Researcher: The target is a cyclic nucleotide-binding domain-containing protein from Chloroflexota.

Its sequence: MMVIRTLKQCPVFATLNKAELEKVAALAVPRQYEAGATIFKGIGRSEELLLIEEGRVALQIDMVVTSPQATKRVTVDMVDKNELLGWSAFIEPDAYILTAVCLKNTRALAINSTGLRALMQEDCHIGYGFLNGLIKVVNSRLHETVRVLISERHFEQETTDGTRPS

The starting 75-residue minibinder: MRKFREELEKLSEEEIRRLLAEEYVKFTEALEEYVKEIKKKSPKEKFEYALENLRKFAKYLEEFRIIIEVLAKRR

Predicted complex (target, then binder):
């Protein structure tokens, strides 16, 4: 019951009816992460999509600076409550190229990727609803990313922690 | 996407911004095409068409994130 309410609050699943949401909920298990935890990094296939119930996750690119040698991180996206993490690897199940780091203690629902693909193939209404919902999320991110890039000064230095409280 | 990053690193900031504008226009045209064409699809065809286009849009997002990386490195 609580899983279904959480799924409904995610824009990606919001158009699914109760029976459809029950099928997706059957694929979900709870996950918890401490602040500072790395959820995924580098090479590997994603076996799970994570729907954030509480917390905040930064998606980061790790860069090596050669003089002096160090690692620098650039945050390229934030994943907050009711948002889905890990969907890009779901679409193209190759290696992760971003680092996902919890900025706060985080609770999530882990949705089995293989099970979800099978469900989408069996039920095209679920499949289309999920994919169309995800397209809307991706396009919103694209517009926001370009808006920030046009503004250029927001990316010339690492984002300061004073830019936005919740 | 390694090849895309390598090509970007050869470009000036002005050239990168010009490329960004060109890629953004291509993205908006692809989105307009998706919105128009999806309405014409049967229920079964909608799933496959949405998947095909989601892959395309995800690729644009990846490219724009790489542009962020390249520009951030220069600072």
């Amino acid at each position: 019951m609580m899983v279904i309410r959480t799924l409904k609050q995610c824009p990606v699943f919001a158009t699914l009816n109760k029976a459809e949401l029950e099928k997706v909920a059957a694929l979900a298990v709870p996950r918890q992460y401490e602040a500072g935890a790395t959820i995924f990094k580098g090479i590997g296939r994603s076996e799970e999509l994570l729907l954030i119930e509480e917390g905040r996750v930064a998606l980061q690119i790790d860069m090596v600076v050669t003089s002096p040698q160090a690692t620098k991180r650039v945050t390229v996206d934030m994943v907050d409550k009711n948002e889905l993490l890990g969907w890009s690897a779901f679409i193209e199940p190759d290696a992760y190229i971003l680092t996902a780091v919890c900025l706060k203690n985080t609770r999530a629902l882990a949705i089995n990727s293989t099970g979800l693909r099978a469900l989408m193939q069996e039920d095209c209404h679920i499949g289309y609803g999920f994919l169309n919902g995800l397209i809307k999320v991706v396009n919103s991110r694209l517009h926001e990313t370009v808006r920030v890039l046009i503004s250029e000064r927001h990316f010339e230095q690492e984002t300061t922690d004073g830019t936005r409280p919740s | 996407m390694r090849k895309f990053r390598e090509e970007l690193e050869k470009l000036s900031e002005e050239e990168i911004r010009r490329l960004l504008a060109e890629e953004y226009v291509k993205f908006t045209e692809a989105l307009e095409e998706y919105v128009k064409e999806i309405k014409k699809k049967s229920p079964k065809e909608k799933f496959e068409y949405a998947l095909e286009n989601l892959r395309k849009f995800a690729k644009y997002l990846e490219e724009f994130r790489i542009i962020i990386e390249v520009l951030a490195k220069r600072r």

Where do they meet?

Modeller: Binder helices 2 and 3 lie along a largely hydrophobic helical stretch of the target, from Y128 to L149. Helix 3 also reaches target W87, I91 and the strands around V76. All structures and binding outcomes here are computed, not measured.

Researcher: True or false: with K46A and L61Y, predicted binding falls below the starting design's.

Modeller: True, far below. In helix 3, A46 still touches target Y128, and Y61 keeps target W87, R141 and L142. Packing is lost elsewhere along that helix, suggesting that the larger ring displaces it.

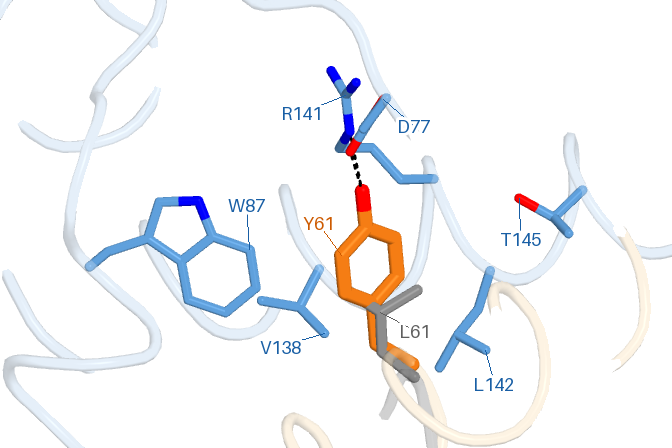
L61Y beside target W87, R141 and L142, with the old side chain gray, the new orange and target residues blue. Only one of the repeated predictions is pictured each time, with dashes for its possible hydrogen bonds; the text follows the consensus of the predictions, so the two can differ.

Researcher: Would the Y34K, I67L variant bind less well than the start?

Modeller: Yes, much less well, by prediction. In helix 2, Y34 hydrogen-bonds to target N132 and touches I135, while I67 in helix 3 meets target L149. The variant cannot be placed reliably, so its contacts are unknown.

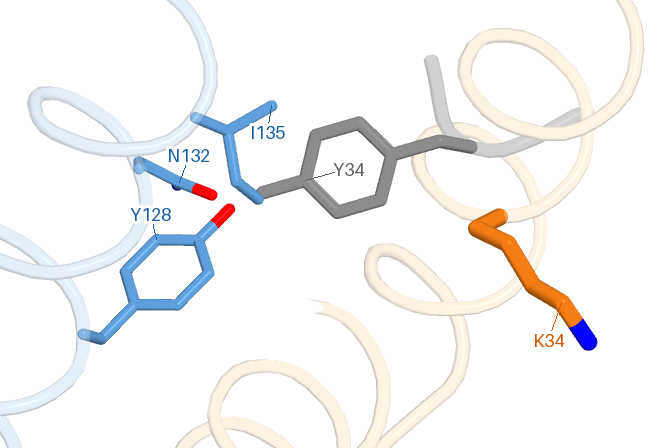
Y34K with target Y128, N132 and I135.

Researcher: Do L20V and L61D make a weaker binder?

Modeller: No, predicted binding is about unchanged. V20 in helix 2 still reaches target L149. D61 gives up target W87 but forms a salt bridge with R141, which may compensate. The starting design stays.

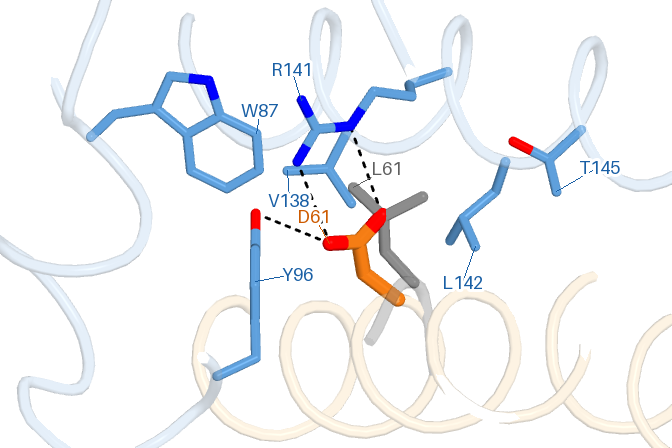
L61D with target W87, R141 and L142.

Researcher: Is the L54K, F64W variant worse at binding?

Modeller: Yes, it is predicted to be far worse, with no dependable pose. In helix 3, L54 nestles among target I91, L134, I135 and V138, and F64 covers target L142 and V146. Burying lysine's charge is probably costly, though tryptophan's bulk could contribute.

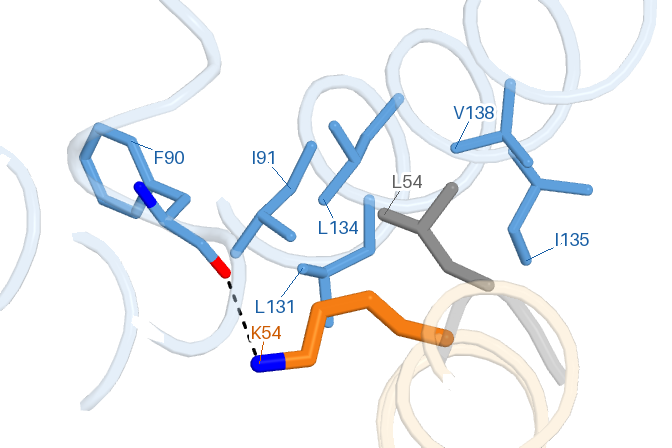
L54K with target I91, L134, I135 and V138.

Researcher: True or false: with R65Y and A72R, the binder no longer binds as well.

Modeller: False; predicted binding improves. Late in helix 3, Y65 trades a salt bridge with target D77 for broader packing, adding target Y96, L98 and T145 to V76. R72 keeps target V74, reaches M63 and pairs with the oppositely charged E152. Either could help, and both carry forward.

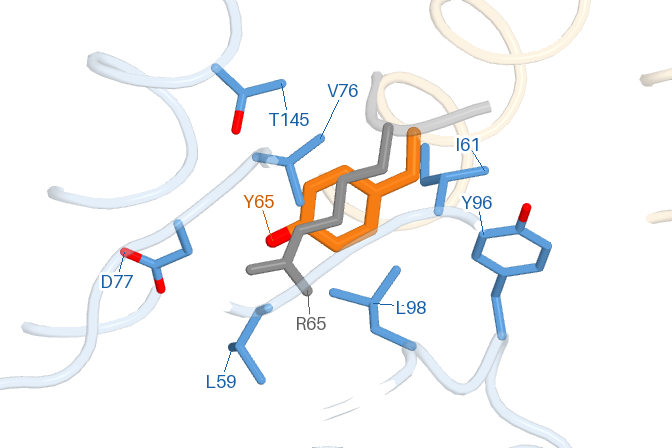
R65Y with target V76, D77, Y96 and L98.

Researcher: Would adding R5L and I38V give poorer binding than the best design so far?

Modeller: No, about the same is expected, and neither is kept. Position 5 in helix 1 goes from grazing target Y96 to no lasting contact. In helix 2, the smaller V38 still meets target Y128.

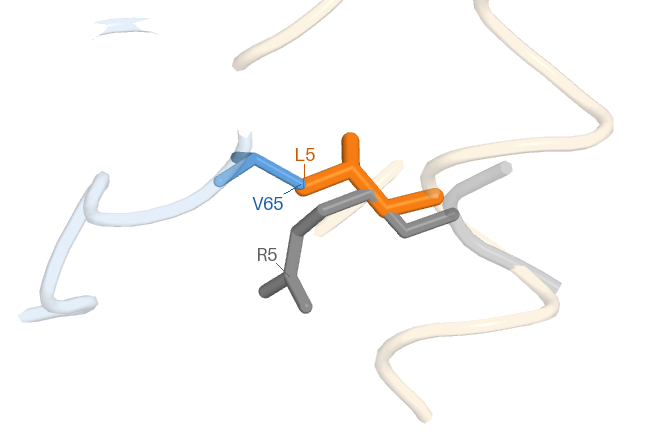
R5L with target V65, the old binder overlaid on the new pose.

Researcher: Do R17Y and F47Y weaken binding?

Modeller: No, they are predicted to strengthen it, and both are kept. In helix 2, R17 sits near target R153, another positive charge. Tyrosine plausibly relieves that repulsion, while touching target L149 and hydrogen-bonding to its backbone. In helix 3, Y47 retains phenylalanine's contacts with target M120, G127 and L131.

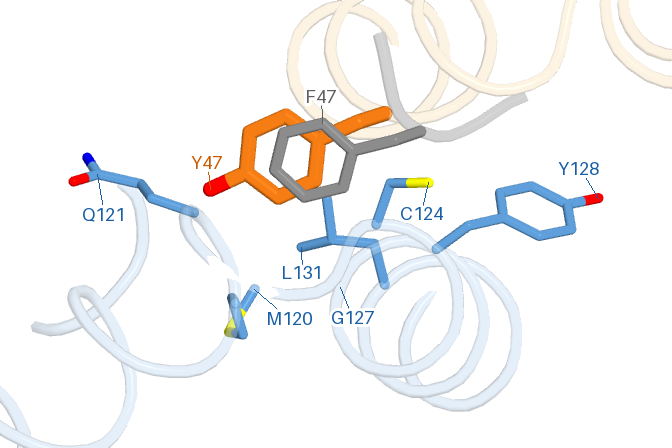
F47Y with target M120, G127 and L131.

Researcher: Is the L8V, A58D variant worse than this new best design?

Modeller: Yes, its computed binding is worse. Position 8 in helix 1 stays off the interface. In helix 3, A58 rests against target W87; aspartate hydrogen-bonds to it, but binder R55 loses its bonds to target I91 and E92. A charge may fit poorly in this hydrophobic spot.

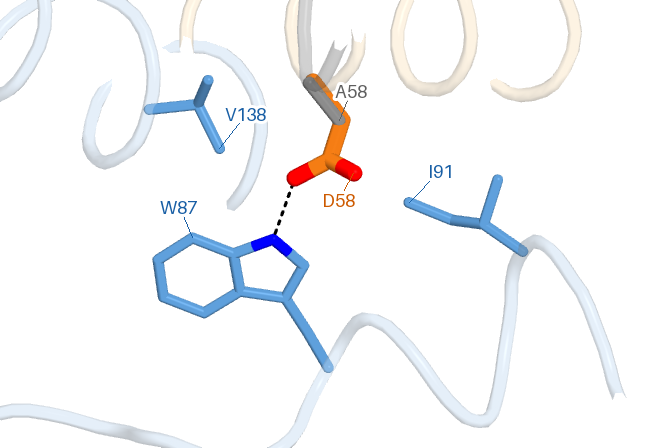
A58D with target W87, I91 and V138.

Researcher: True or false: with P43I and I66V, binding declines.

Modeller: False; modelled binding holds about level. In helix 3, I43 packs against target C124, H125 and Y128, where proline only brushes C124. Position 66 remains marginal. Packing is lost elsewhere, perhaps offsetting the gain, and neither substitution is kept.

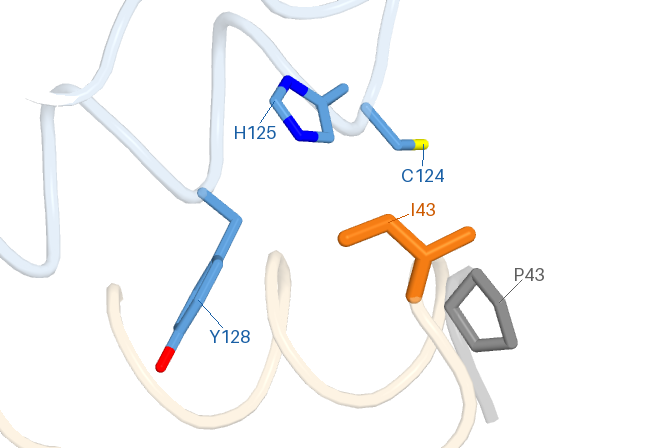
P43I with target C124, H125 and Y128.

Researcher: Would the A50F, Y60V variant bind less well?

Modeller: Yes, far less well in the prediction, which yields no reliable pose. In helix 3, little A50 fits against target Y128 and L131, and Y60 covers target L142. Phenylalanine may crowd the first site, while valine may fall short of the second.

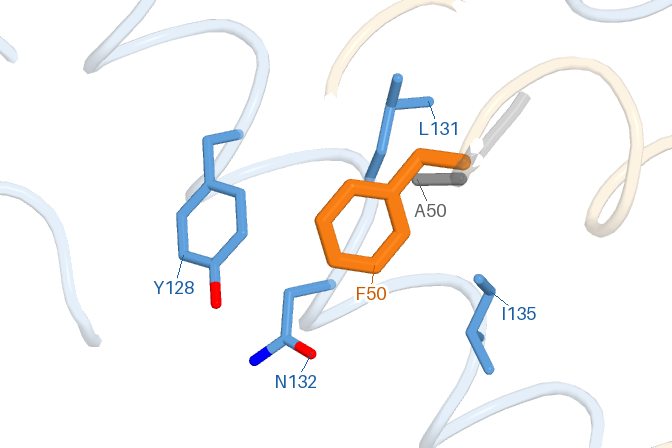
A50F with target Y128, L131 and N132.

Researcher: Do Y24L and I38V make it a weaker binder?

Modeller: No, expected binding is similar, and neither carries forward. In helix 2, L24 keeps target V146 but loses tyrosine's hydrogen bond and packing with H143, so those appear dispensable. V38 again touches target Y128.

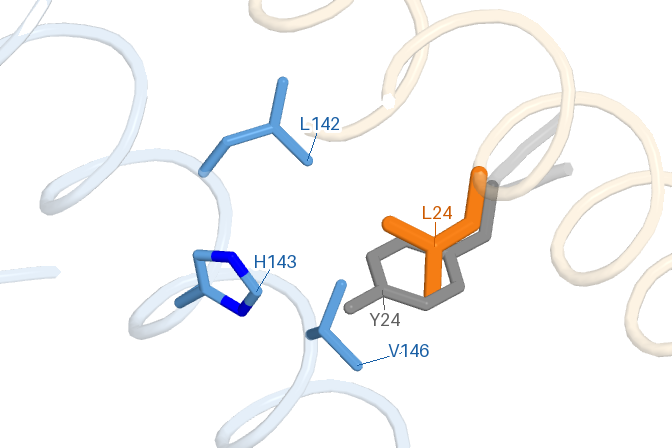
Y24L with target H143 and V146.

Researcher: Is the L54M, F57Y variant worse at binding?

Modeller: Yes, far worse, as modelled. M54 keeps leucine's partners and adds target W87 and L131. Nearby in helix 3, Y57 only skims target I135, where phenylalanine packs, and binder Y60 loses target L142. Methionine's reach or the added hydroxyl may disturb a close hydrophobic fit.

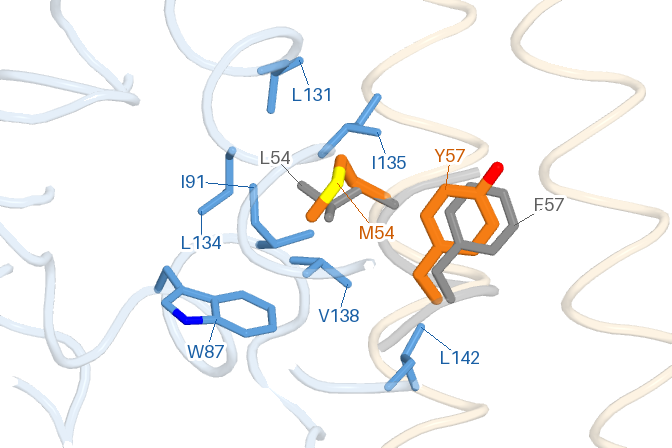
L54M and F57Y with target W87, I91, I135 and V138.

Researcher: True or false: with R55F and Y60L, it no longer matches the best design so far.

Modeller: True, predicted binding is weaker. In helix 3, F55 touches target I91 but cannot reproduce arginine's hydrogen bond to that backbone or its salt bridge with target E92. L60 still meets target L142. The lost polar bonds may matter, as may the lost ring at 60.

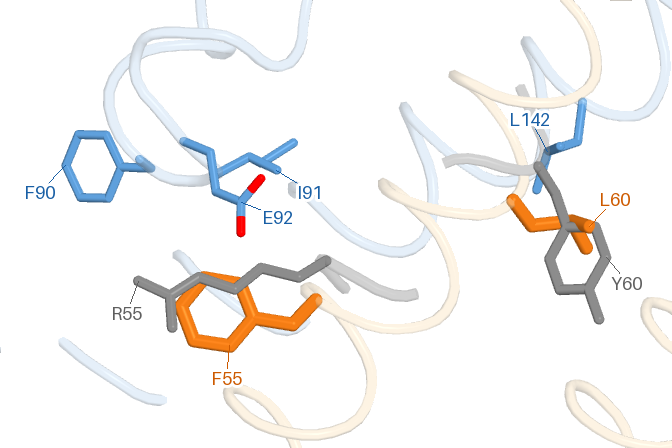
R55F and Y60L with target I91, E92 and L142.

Researcher: Would the Y24K, Y34E variant bind less well?

Modeller: Yes, a large drop is predicted. K24 still lies against target H143 and V146, without the hydrogen bond. E34 loses the bond to target N132 and scarcely reaches I135. Since leucine is tolerated at 24, losing Y34 is a likely cause, though lysine's charge could also hurt.

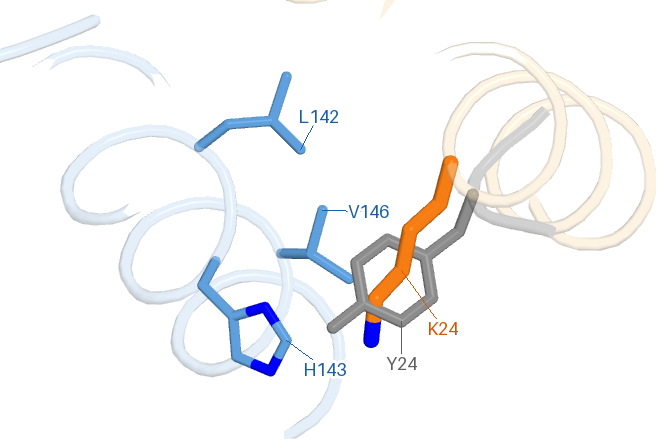
Y24K with target L142, H143 and V146.

Researcher: Do I38L and L54G weaken the binder?

Modeller: Yes, computed binding is much weaker. L38 retains target Y128, but G54, lacking a side chain, makes only faint contact with target I91 and I135. Glycine probably leaves a cavity and may destabilize the helix.

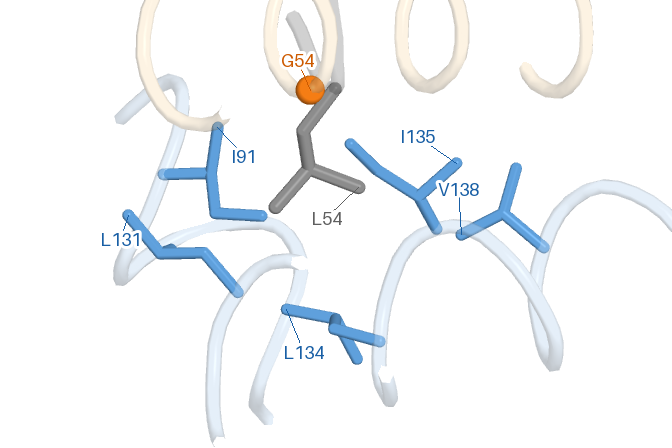
L54G with target I91, L134, I135 and V138.

Researcher: Is the M1S, K73R variant worse at binding?

Modeller: No, it is predicted to be roughly equivalent, and is not kept. Position 1, at the binder's tip, has no stable target contact either way. Near the end of helix 3, R73 preserves lysine's charge and its contact with target M63.

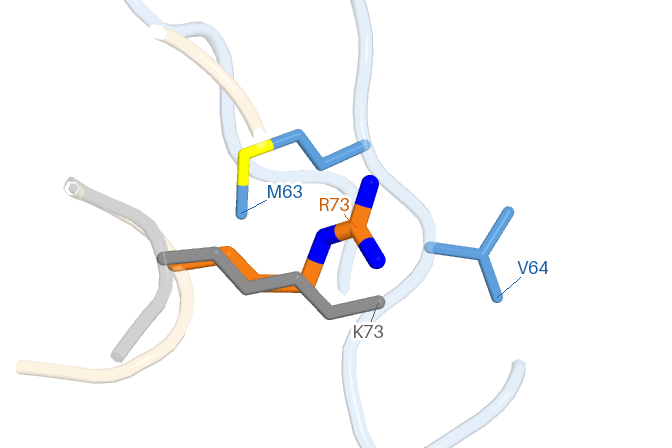
K73R with target M63 and V64.

Researcher: True or false: with K46R and L51V, it no longer binds as well.

Modeller: True, and the predicted loss is large. Both helix 3 positions keep their partners, target Y128 for 46 and target L131 for 51. Binder A58 loses target W87, but that also happens in tolerated variants, so the contacts do not explain this result.

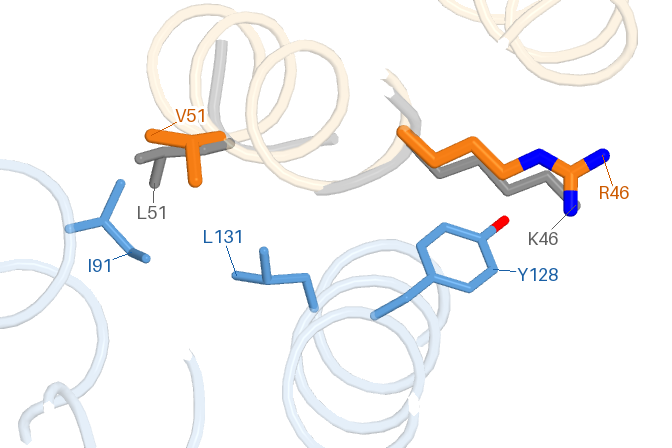
L51V and K46R with target I91, Y128 and L131.

Researcher: Would the F27Y, L61W variant bind less well than the best design so far?

Modeller: Yes, it is expected to bind far less well. In helix 2, Y27 gains hydrogen bonds to target N139 but leaves H143. W61 loses target R141, and binder Y17 and R55 lose their bonds to the target backbone. As with L61Y, a bulky ring may shift the interface.

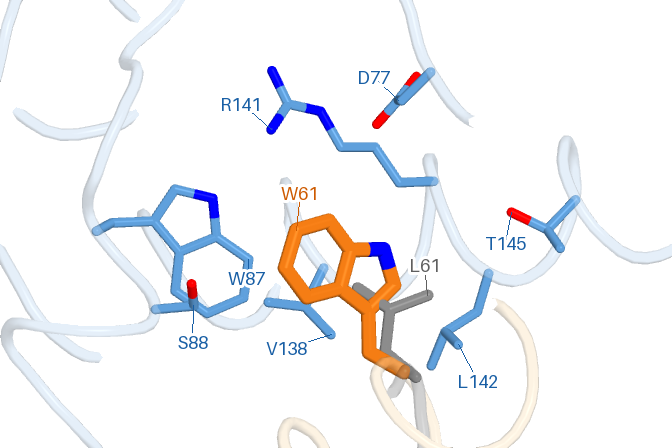
L61W with target W87, R141 and L142.

Researcher: Which design is best overall?

Modeller: The one carrying R17Y, F47Y, R65Y and A72R. It is predicted to bind far better than the start, with a confidently modelled interface.

Its sequence: MRKFREELEKLSEEEIYRLLAEEYVKFTEALEEYVKEIKKKSPKEKYEYALENLRKFAKYLEEFYIIIEVLRKRR

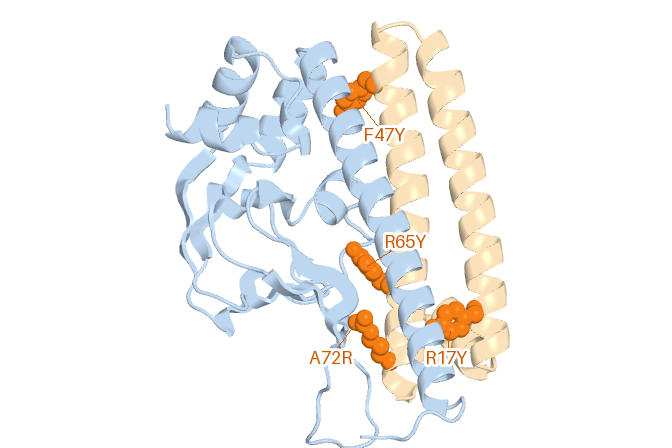
The final complex, with the target pale blue, the binder pale orange and side chains changed from the start as orange spheres.

Researcher: What does this target want from a binder?

Modeller: The predictions favor a closely fitted hydrophobic core: binder L54 among target I91, L134, I135 and V138, flanked by L51 and F57, with small alanines at 50 and 58. Aromatic F27, Y60 and F64 cover target L142. Around that core, they favor Y34 bonding to target N132 and R55 pairing with target E92. The gains come with tyrosines at 17, 47 and 65 and an arginine at 72 facing target E152.

They disfavor large rings at binder positions 50 and 61, charges at 34, 54 and 58, and even conservative changes around 46, 51, 54 and 57. Aspartate is tolerated at 61, beside target R141. Because the substitutions come in pairs, each single-position preference remains an inference.